The starting design is an antibody Fv with no settled position on its target: the predictions cannot say with confidence where it sits. The target is a largely helical protein known as Coil containing protein.

Target sequence: MTNTNYEAWRSELSKIQTRIDELDEAFWSKYCDGEIEYTEEQFQEAEAAHMIERRKIVEELEAHARNAPAICA

Starting design: VH: QVQLVQSGAEVKKPGASVKVSCKASGYTSKYMAINWMRQAPGQGLEWMGWIRSLFDQTTYADKFQGRVTFTLDTSISTAYMELSRLRSDDTAVYYCARAGRYTARDLHYWGQGTLVTVSS VL: DVVMTQSPLSLPVTLGQPASISCRSSQSLLDSEGSVEHHWYLQKPGQSPQLLIYLGVMKFSGVPDRFSGSGSGTDFTLKISRVEAEDVGVYYCMQSTLYPTTFGQGTKLEIK

This is the structural model for those sequences.
């Protein structure tokens, strides 16, 4: 019974973690492995925007982690 | 699969320079971002700075500014750290570390370390 | 520079018992304009550091479920629910949001 709640919580934590990975893959593949041209200023603006969006997902992760079932045992 | 292999231990005299290499393998991306740390015997970790392949961007910790140089040779996936005007308190294990593919800030993969001993 | 202060610096623990390590930053990491980057590493005897927890809460691949990270702002905690012999080593917290990147002093975990 308690394992089911913990497993559901852990599964959701993993999904949030995957969203961070997917956001990072999309951004870095575009700028590191892609064929687009950009100036350093354009990249700096894009990186700043990326980090803002990334932080939103990290905050979701942190909030979800705080709601962990108290019964880790 | 991802692996960072550093050059071997070095013994140097005060005033000399040392150049440590860090070869990365197991990657599919051309992007490189390498952090350098050191750890004196029995002490904690100290960040020295980092370098990335985009726009040849480097940042050196203030303590090492003017004495350390980071370079990259992306054609062989190798980073270099050169520390000059060595002193006995530069004796340490030097580490390279790479972030996950996507950032330069969360050091996912570390080299095995390179002991640099500075003694007369 | 952001000072990362770990407590305790020495942590003897009986096998199978929980352990908790605190890391406090001298400046709030919540006020940065970039991502909040707080990480935990373990350096086992004779080895390089290895990542345990990144972004305060995310377990790195292969890290056992008994490890967890929490906290925000200035206060971060690493917990081990049941200490095993392989957990021996020095634990470091790190922040990389604010220049320069800084580490805590380390917490030496030992089996008593």
């Amino acid at each position: 019974m308690t394992n089911t709640n913990y497993e559901a919580w852990r599964s959701e934590l993993s999904k949030i973690q995957t969203r961070i990975d997917e956001l990072d893959e999309a951004f870095w593949s575009k700028y590191c492995d892609g064929e687009i041209e950009y100036t350093e200023e354009q990249f700096q603006e894009a990186e700043a925007a990326h980090m803002i969006e990334r932080r939103k997902i990290v905050e979701e992760l942190e909030a979800h982690a705080r709601n962990a079932p108290a019964i880790c045992a | 699969q991802v692996q960072l292999v550093q050059s071997g231990a070095e013994v140097k005299k005060p005033g000399a320079s040392v150049k440590v290499s860090c070869k990365a393998s197991g990657y599919t991306s051309k992007y490189m971002a390498i952090n350098w740390m050191r750890q004196a015997p029995g002490q904690g970790l100290e960040w020295m700075g980092w370098i990335r392949s985009l726009f040849d961007q480097t940042t050196y910790a203030d303590k090492f500014q003017g004495r350390v140089t980071f370079t990259l040779d992306t054609s062989i996936s190798t980073a270099y750290m050169e520390l000059s005007r060595l002193r006995s308190d530069d004796t340490a294990v030097y580490y390279c570390a790479r972030a996950g593919r996507y950032t330069a800030r969360d050091l996912h993969y570390w080299g095995q370390g390179t002991l640099v001993t500075v003694s007369s | 520079d952001v000072v990362m202060t770990q407590s305790p610096l020495s942590l003897p623990v009986t096998l199978g018992q929980p352990a908790s390590i605190s890391c406090r930053s001298s400046q709030s990491l919540l006020d940065s304009e970039g991502s909040v980057e707080h990480h935990w590493y373990l350096q086992k005897p004779g080895q390089s550091p290895q990542l345990l927890i990144y972004l305060g809460v995310m377990k790195f691949s292969g890290v056992p479920d008994r490890f967890s990270g929490s906290g925000s702002g200035t206060d971060f905690t690493l917990k081990i629910s049941r200490v095993e012999a392989e957990d021996v080593g020095v634990y470091y917290c790190m922040q990389s949001t604010l220049y320069p990147t800084t580490f805590g002093q380390g917490t030496k975990l030992e089996i008593k």

Residues are numbered sequentially along each chain, not by an antibody numbering scheme. Every structure and effect described here is computed, and none has been confirmed by experiment. Each round mutates the reference, the best design so far, and is judged against it.

## Round 1: CDR-H1 and CDR-L2

Heavy-chain Y31M is combined with light-chain L55K, V57M and M58Y, at positions with no assignable contacts. Swapped into the reference, these mutations impair predicted binding and are dropped. The variant cannot be placed reliably either, so no contact explains the loss.

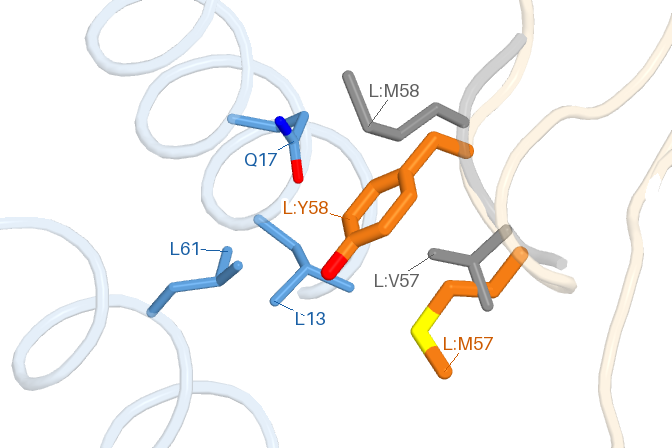
Light-chain M58Y and V57M near target L13, Q17 and L61, with old side chains gray, new ones orange and target residues blue. Here and below, any dashes link polar atoms that lie close in one sampled model; the text goes by what most predictions agree on, which may be fewer bonds.

## Round 2: Heavy-chain Y102M

Y102M replaces a CDR-H3 aromatic ring, whose partners are unknown, with a flexible hydrophobic side chain. The predicted outcome is essentially no change in affinity, and tyrosine stays. Methionine rests against target W28, but that contact brings no evident advantage.

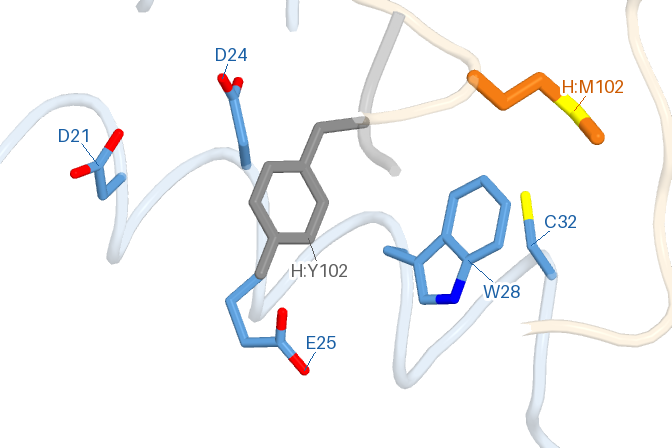
Heavy-chain Y102M with target E25, W28 and C32.

## Round 3: Light-chain L29P

L29P puts proline in place of a CDR-L1 leucine with no established contacts. The model returns improved binding, and this variant becomes the reference. The antibody now has a defined pose, yet the proline makes no consistent contact with the target. Because proline restricts the backbone, it may help by shaping the loop.

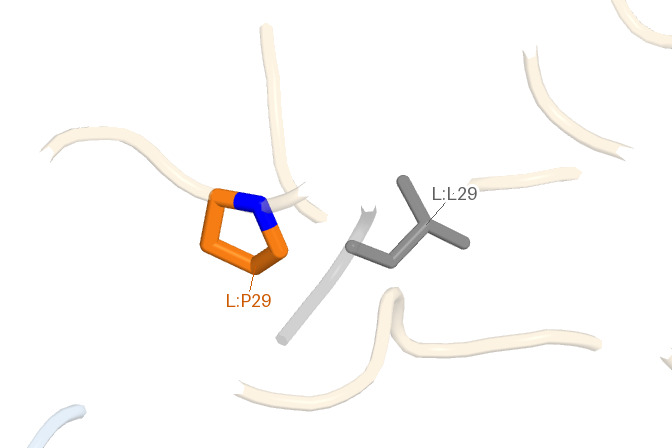
Light-chain L29P, with no target residue close enough to draw.

## Round 4: Four loops together

Heavy-chain Y31V, F55L and R101N accompany light-chain L55G. In the heavy chain, Y31 touches target C32, F55 lies against target Y38, T39, E40 and F43, and R101 grazes target E25. Light-chain L55 meets target V58 and L61.

This variant is predicted to bind far worse and is discarded. Its pose becomes uncertain. Shrinking four contacting side chains probably removes too much packing, though no single mutation can be blamed.

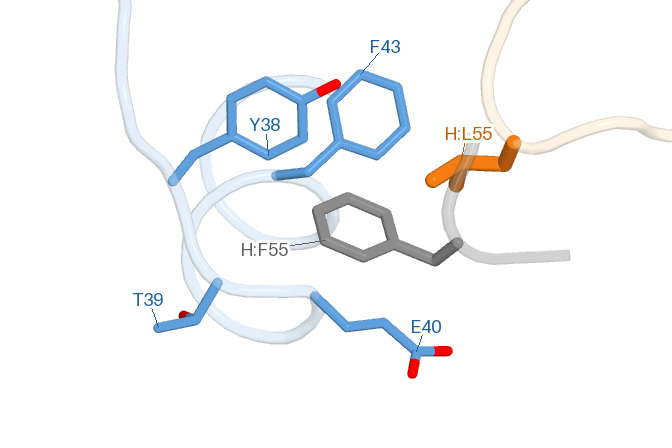
Heavy-chain F55L with target Y38, T39, E40 and F43.

## Round 5: Two mutations in each chain

Heavy-chain Y31S and T103S join light-chain H38R and G56T. Heavy-chain Y31 touches target C32 and heavy-chain T103 brushes target W28, while neither light-chain residue has a steady partner. The bottom line is a large gain in predicted binding, and all four are carried forward.

The serines keep the old contacts. Light-chain R38 forms a salt bridge with target E62, and light-chain T56 hydrogen-bonds to and packs against the same glutamate. Elsewhere, heavy-chain K30 gains target C32 and G34, and heavy-chain L54 gains target Y38, while light-chain L55 and M58 lose target L61 and L13, respectively. Giving an acidic side chain two complementary partners is a plausible source of the gain, but this round cannot divide the credit.

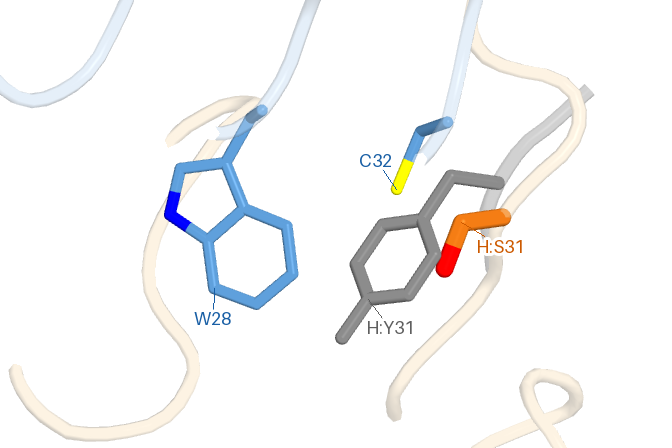
Heavy-chain Y31S with target W28 and C32.

## Round 6: Heavy-chain F55R

F55R puts a positive charge where a CDR-H2 ring covers target Y38, T39, E40 and F43. Introduced into the reference, it sharply impairs modelled binding and is rejected. No reliable pose remains, suggesting that a long, charged side chain cannot stand in for the flat, nonpolar ring.

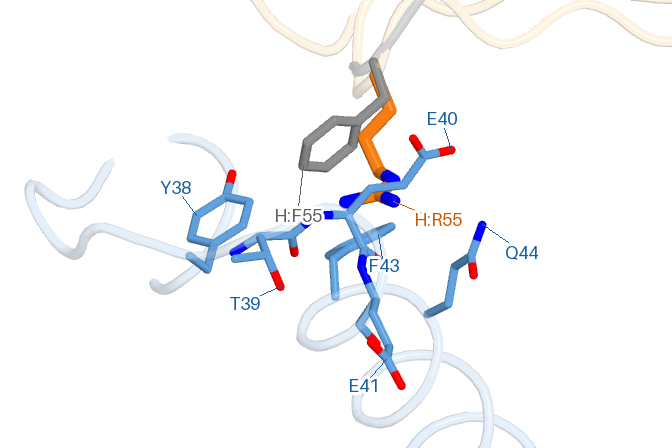
Heavy-chain F55R with target Y38, T39, E40 and F43.

## Round 7: Light-chain L55I

L55I moves the branch point of a CDR-L2 side chain that contacts target I20, R54 and V58. The prediction is a loss of affinity, so leucine stays. Isoleucine reaches only target V58. The two residues are similarly hydrophobic, so shape probably makes the difference.

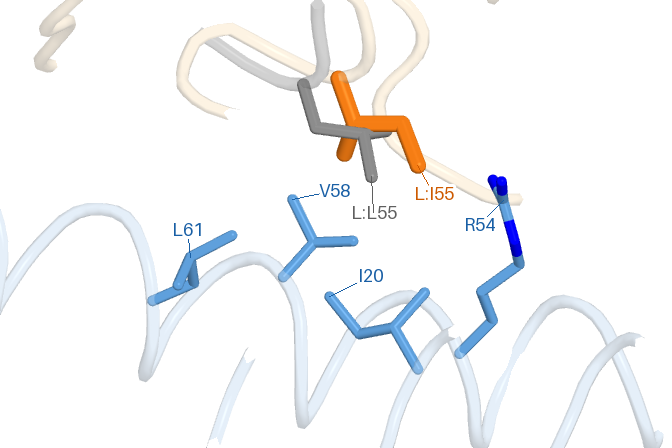
Light-chain L55I with target I20, R54, V58 and L61.

## Round 8: Light-chain K59R

K59R changes a CDR-L2 lysine lying near another positive residue, target R10. The model reports essentially unaltered binding, and the reference stands. Arginine preserves the like-charge pairing, which may be why little changes. A salt bridge from light-chain D65 to target R10 disappears without clear cost.

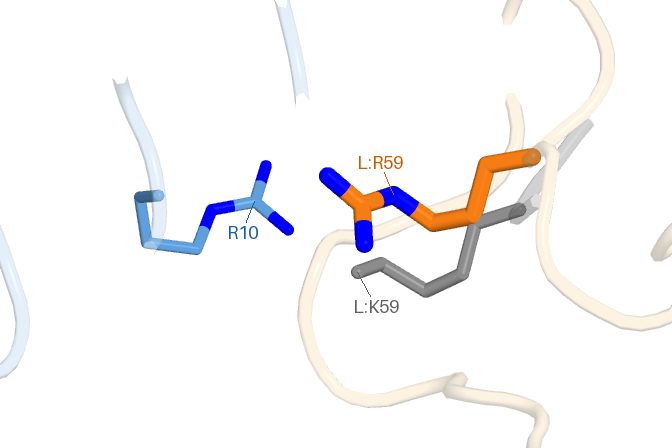
Light-chain K59R with target R10.

## Round 9: Light-chain L30K

L30K places lysine where a CDR-L1 leucine leans on target E59. The resulting interface is predicted to bind worse, and leucine is kept. Despite its opposite charge, lysine finds no steady partner and may prefer solvent. Heavy-chain K30 also loses its hydrogen bond to the target G34 backbone, and heavy-chain R101 its salt bridge with target D33.

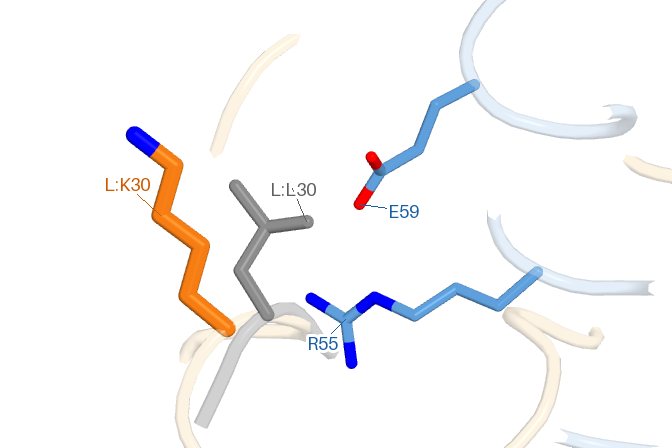
Light-chain L30K with target R55 and E59.

## Round 10: Light-chain S35A

S35A removes the hydroxyl of a CDR-L1 serine that nestles against target M51 and R54 and hydrogen-bonds to the latter. The result is poorer predicted binding, so serine stays.

Alanine holds no lasting contact, light-chain S32 loses its backbone hydrogen bond to target R55, and the two heavy-chain contacts lost in round 9 go again. The hydroxyl likely helps seat this loop on the target helix.

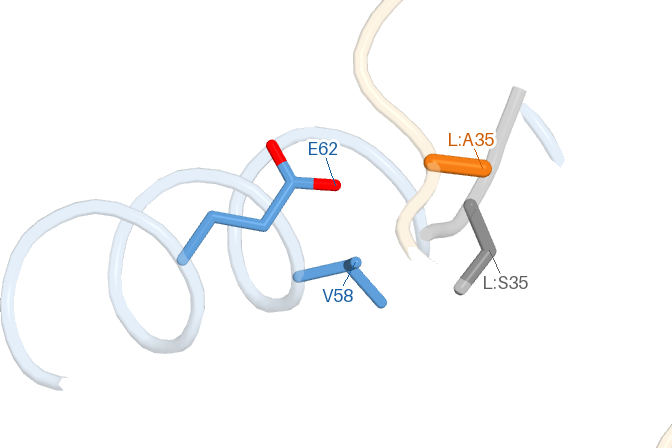
Light-chain S35A with target V58 and E62.

## Round 11: Heavy-chain F55N

F55N substitutes a small, neutral amide for the ring against target Y38, T39, E40 and F43. Placed in the reference, it greatly weakens predicted binding and is dropped. The pose is again uncertain. Since arginine and asparagine both fare badly, losing the ring is a likelier cause than adding charge.

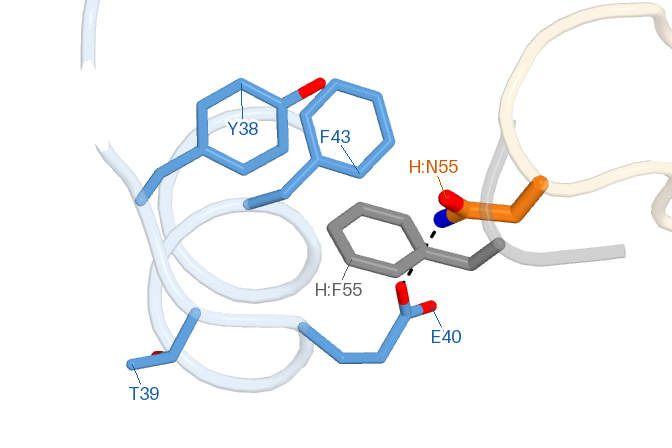
Heavy-chain F55N with target Y38, T39, E40 and F43.

## Round 12: CDR-H1, CDR-H2 and CDR-L1

Heavy-chain K30F and F55N come with light-chain E33S and S35I. Heavy-chain K30 contacts target C32 and G34, and heavy-chain F55 covers the patch around target F43. Light-chain E33 skims target I52 and R55, and light-chain S35 engages target M51 and R54.

The predicted outcome is a large loss of affinity, and none is kept. The variant cannot be placed with confidence. F55N alone does similar damage, so this says little about the other three.

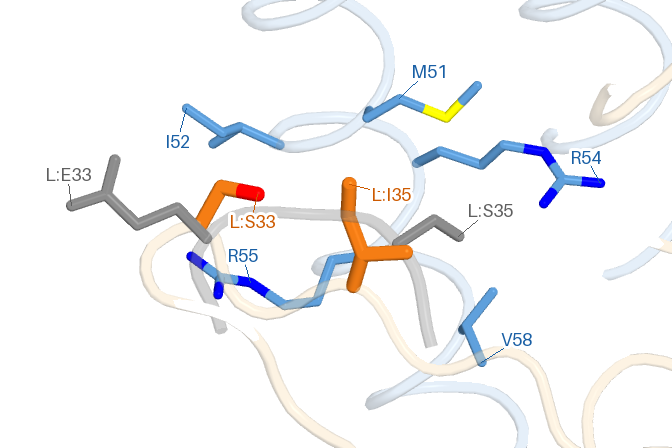
Light-chain S35I and E33S with target M51, I52, R54 and R55.

## Round 13: Heavy-chain Y102F

Y102F takes the hydroxyl from a tyrosine packed against target E25 and W28. That tyrosine also hydrogen-bonds to the glutamate and, through its backbone, to the tryptophan. Modelled binding comes out about the same, leaving the reference unchanged.

Phenylalanine keeps the packing but neither hydrogen bond. Heavy-chain K30 loses its bond to target G34, and light-chain K59 is no longer near target R10. Together with round 2, this suggests that the hydroxyl contributes little.

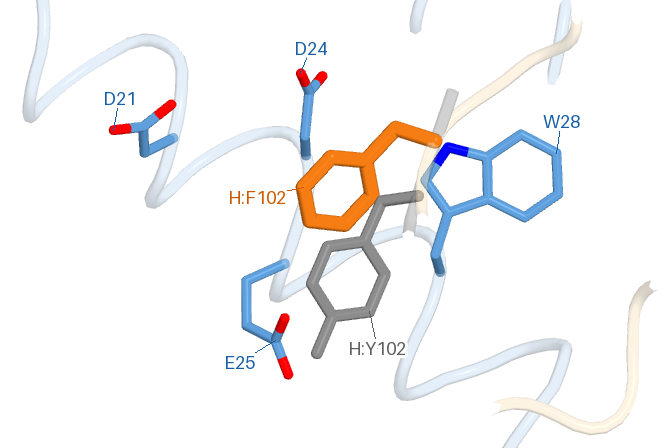
Heavy-chain Y102F with target D21, D24, E25 and W28.

## Round 14: Rings and charges

Heavy-chain F55V and Y102H alter the rings facing target F43 and W28, respectively. Light-chain E37R reverses a charge paired with target R54, and light-chain M58D puts an acid where methionine touches target Q17 and L61.

This variant is expected to bind far worse and is set aside. It has no dependable pose. Lost ring packing, charge repulsion and an acid beside leucine are all plausible causes, but they cannot be separated.

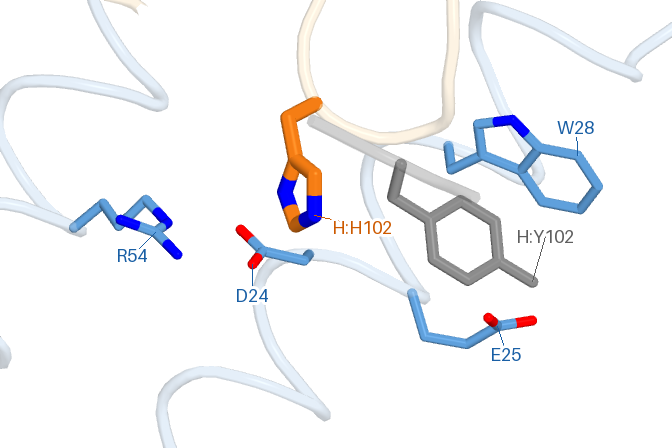
Heavy-chain Y102H with target D24, E25, W28 and R54.

## Round 15: Light-chain M58L

M58L exchanges the CDR-L2 methionine against target Q17 and L61 for a branched side chain. The bottom line is improved predicted binding, and the variant becomes the reference.

Leucine keeps both partners. Light-chain G34 gains a backbone hydrogen bond to target R55, while heavy-chain K30 lets go of target C32 and G34, contacts that therefore seem dispensable. The less flexible leucine may fit at a lower entropic cost, though the contacts do not settle the reason.

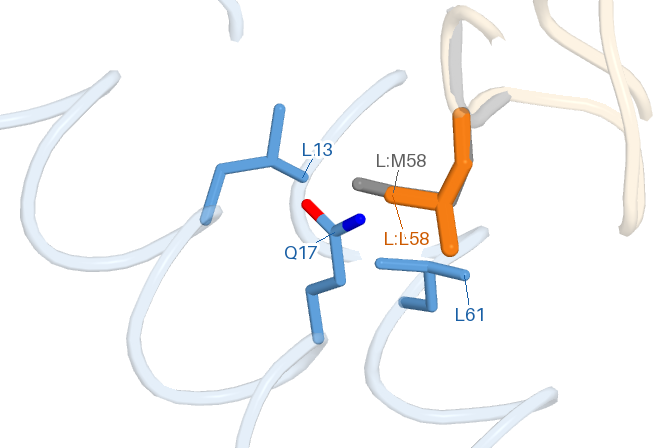
Light-chain M58L with target L13, Q17 and L61.

## Round 16: Light-chain R38Y

R38Y replaces the CDR-L1 arginine that forms a salt bridge with target E62. Swapped into the reference, it severely impairs predicted binding, so arginine stays.

Tyrosine has no stable contact, and backbone hydrogen bonds vanish from light-chain S32 and G34 to target R55 and from light-chain S35 to target M51. The salt bridge appears to anchor the whole loop, which supports a role for arginine in the round 5 gain.

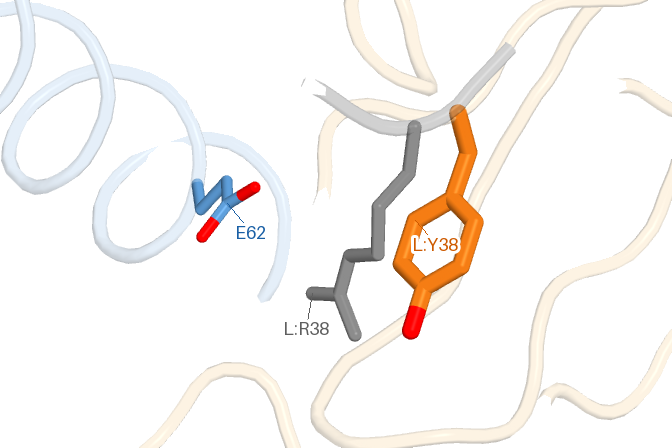
Light-chain R38Y with target E62.

## Round 17: CDR-H2, CDR-L1 and CDR-L2

Heavy-chain L54N is combined with light-chain S32D, E37D and V57P. Heavy-chain L54 touches target F43. In the light chain, the S32 backbone bonds to target R55, E37 pairs with target R54, and V57 meets target L61 and A65. The prediction is a large loss of affinity, and all four are dropped.

Three positions keep their contacts, and the new asparagine adds a hydrogen bond to the target Y31 backbone. However, light-chain D32 disengages, and light-chain G34 and S35 lose hydrogen bonds to target M51, R54 and R55. A loosened CDR-L1 is the likely problem, though no mutation is tested alone.

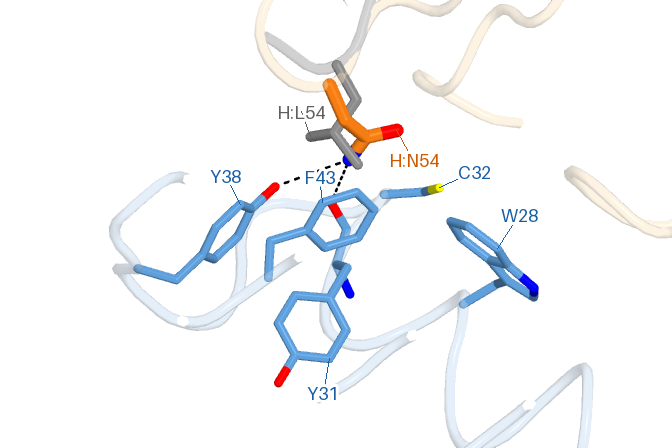
Heavy-chain L54N with target Y31, Y38 and F43.

## Round 18: Light-chain Y54L

Y54L changes a framework tyrosine that hydrogen-bonds to target Q17. The model indicates impaired binding, and tyrosine is retained. Leucine has no hydroxyl and makes no steady contact. Neighboring light-chain L55 gains packing against target L61, apparently too little to make up for the missing bond.

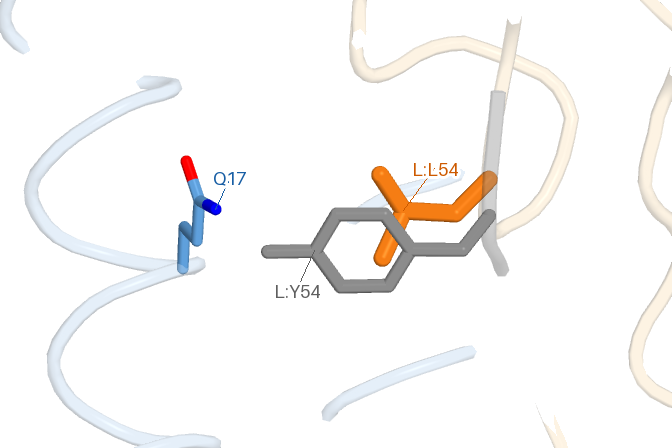
Light-chain Y54L with target Q17.

## The final design

The best design is the reference set in round 15: VH: QVQLVQSGAEVKKPGASVKVSCKASGYTSKSMAINWMRQAPGQGLEWMGWIRSLFDQTTYADKFQGRVTFTLDTSISTAYMELSRLRSDDTAVYYCARAGRYSARDLHYWGQGTLVTVSS VL: DVVMTQSPLSLPVTLGQPASISCRSSQSPLDSEGSVERHWYLQKPGQSPQLLIYLTVLKFSGVPDRFSGSGSGTDFTLKISRVEAEDVGVYYCMQSTLYPTTFGQGTKLEIK

It carries heavy-chain Y31S and T103S and light-chain L29P, H38R, G56T and M58L. Its predicted binding is far better than that of the starting design, although confidence in the modelled interface is only moderate.

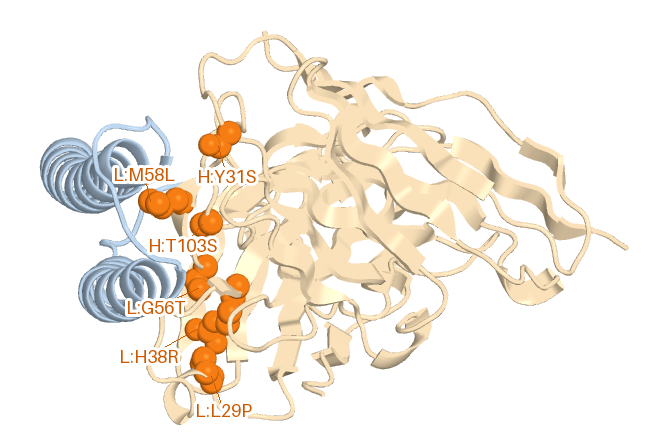
The final complex, with the target pale blue, the antibody pale orange and side chains that differ from the start as orange spheres.

## What this target wants

In the light chain, the predictions favor polar partners for the target helix running through M51, R54, R55 and E62. Light-chain R38 and T56 supply a positive charge and a hydroxyl for target E62, while acidic light-chain E37 and small, polar light-chain S35 engage target R54. The CDR-L1 backbone bonds to target M51 and R55, perhaps helped by light-chain P29. Leucine is preferred over the alternatives tried at light-chain positions 30, 55 and 58, the last two facing a largely nonpolar surface that includes target I20, V58 and L61. Light-chain Y54 adds a hydrogen bond to target Q17.

In the heavy chain, they favor phenylalanine at position 55, against target Y38, T39, E40 and F43. Heavy-chain position 102, against target W28, is more tolerant, accepting phenylalanine and, in the starting design, methionine.

The predictions argue against polar or charged replacements for heavy-chain F55, giving up the salt bridge to target E62, and changes that loosen CDR-L1. They also caution against trading a packed leucine for a charge simply because an opposite charge lies nearby.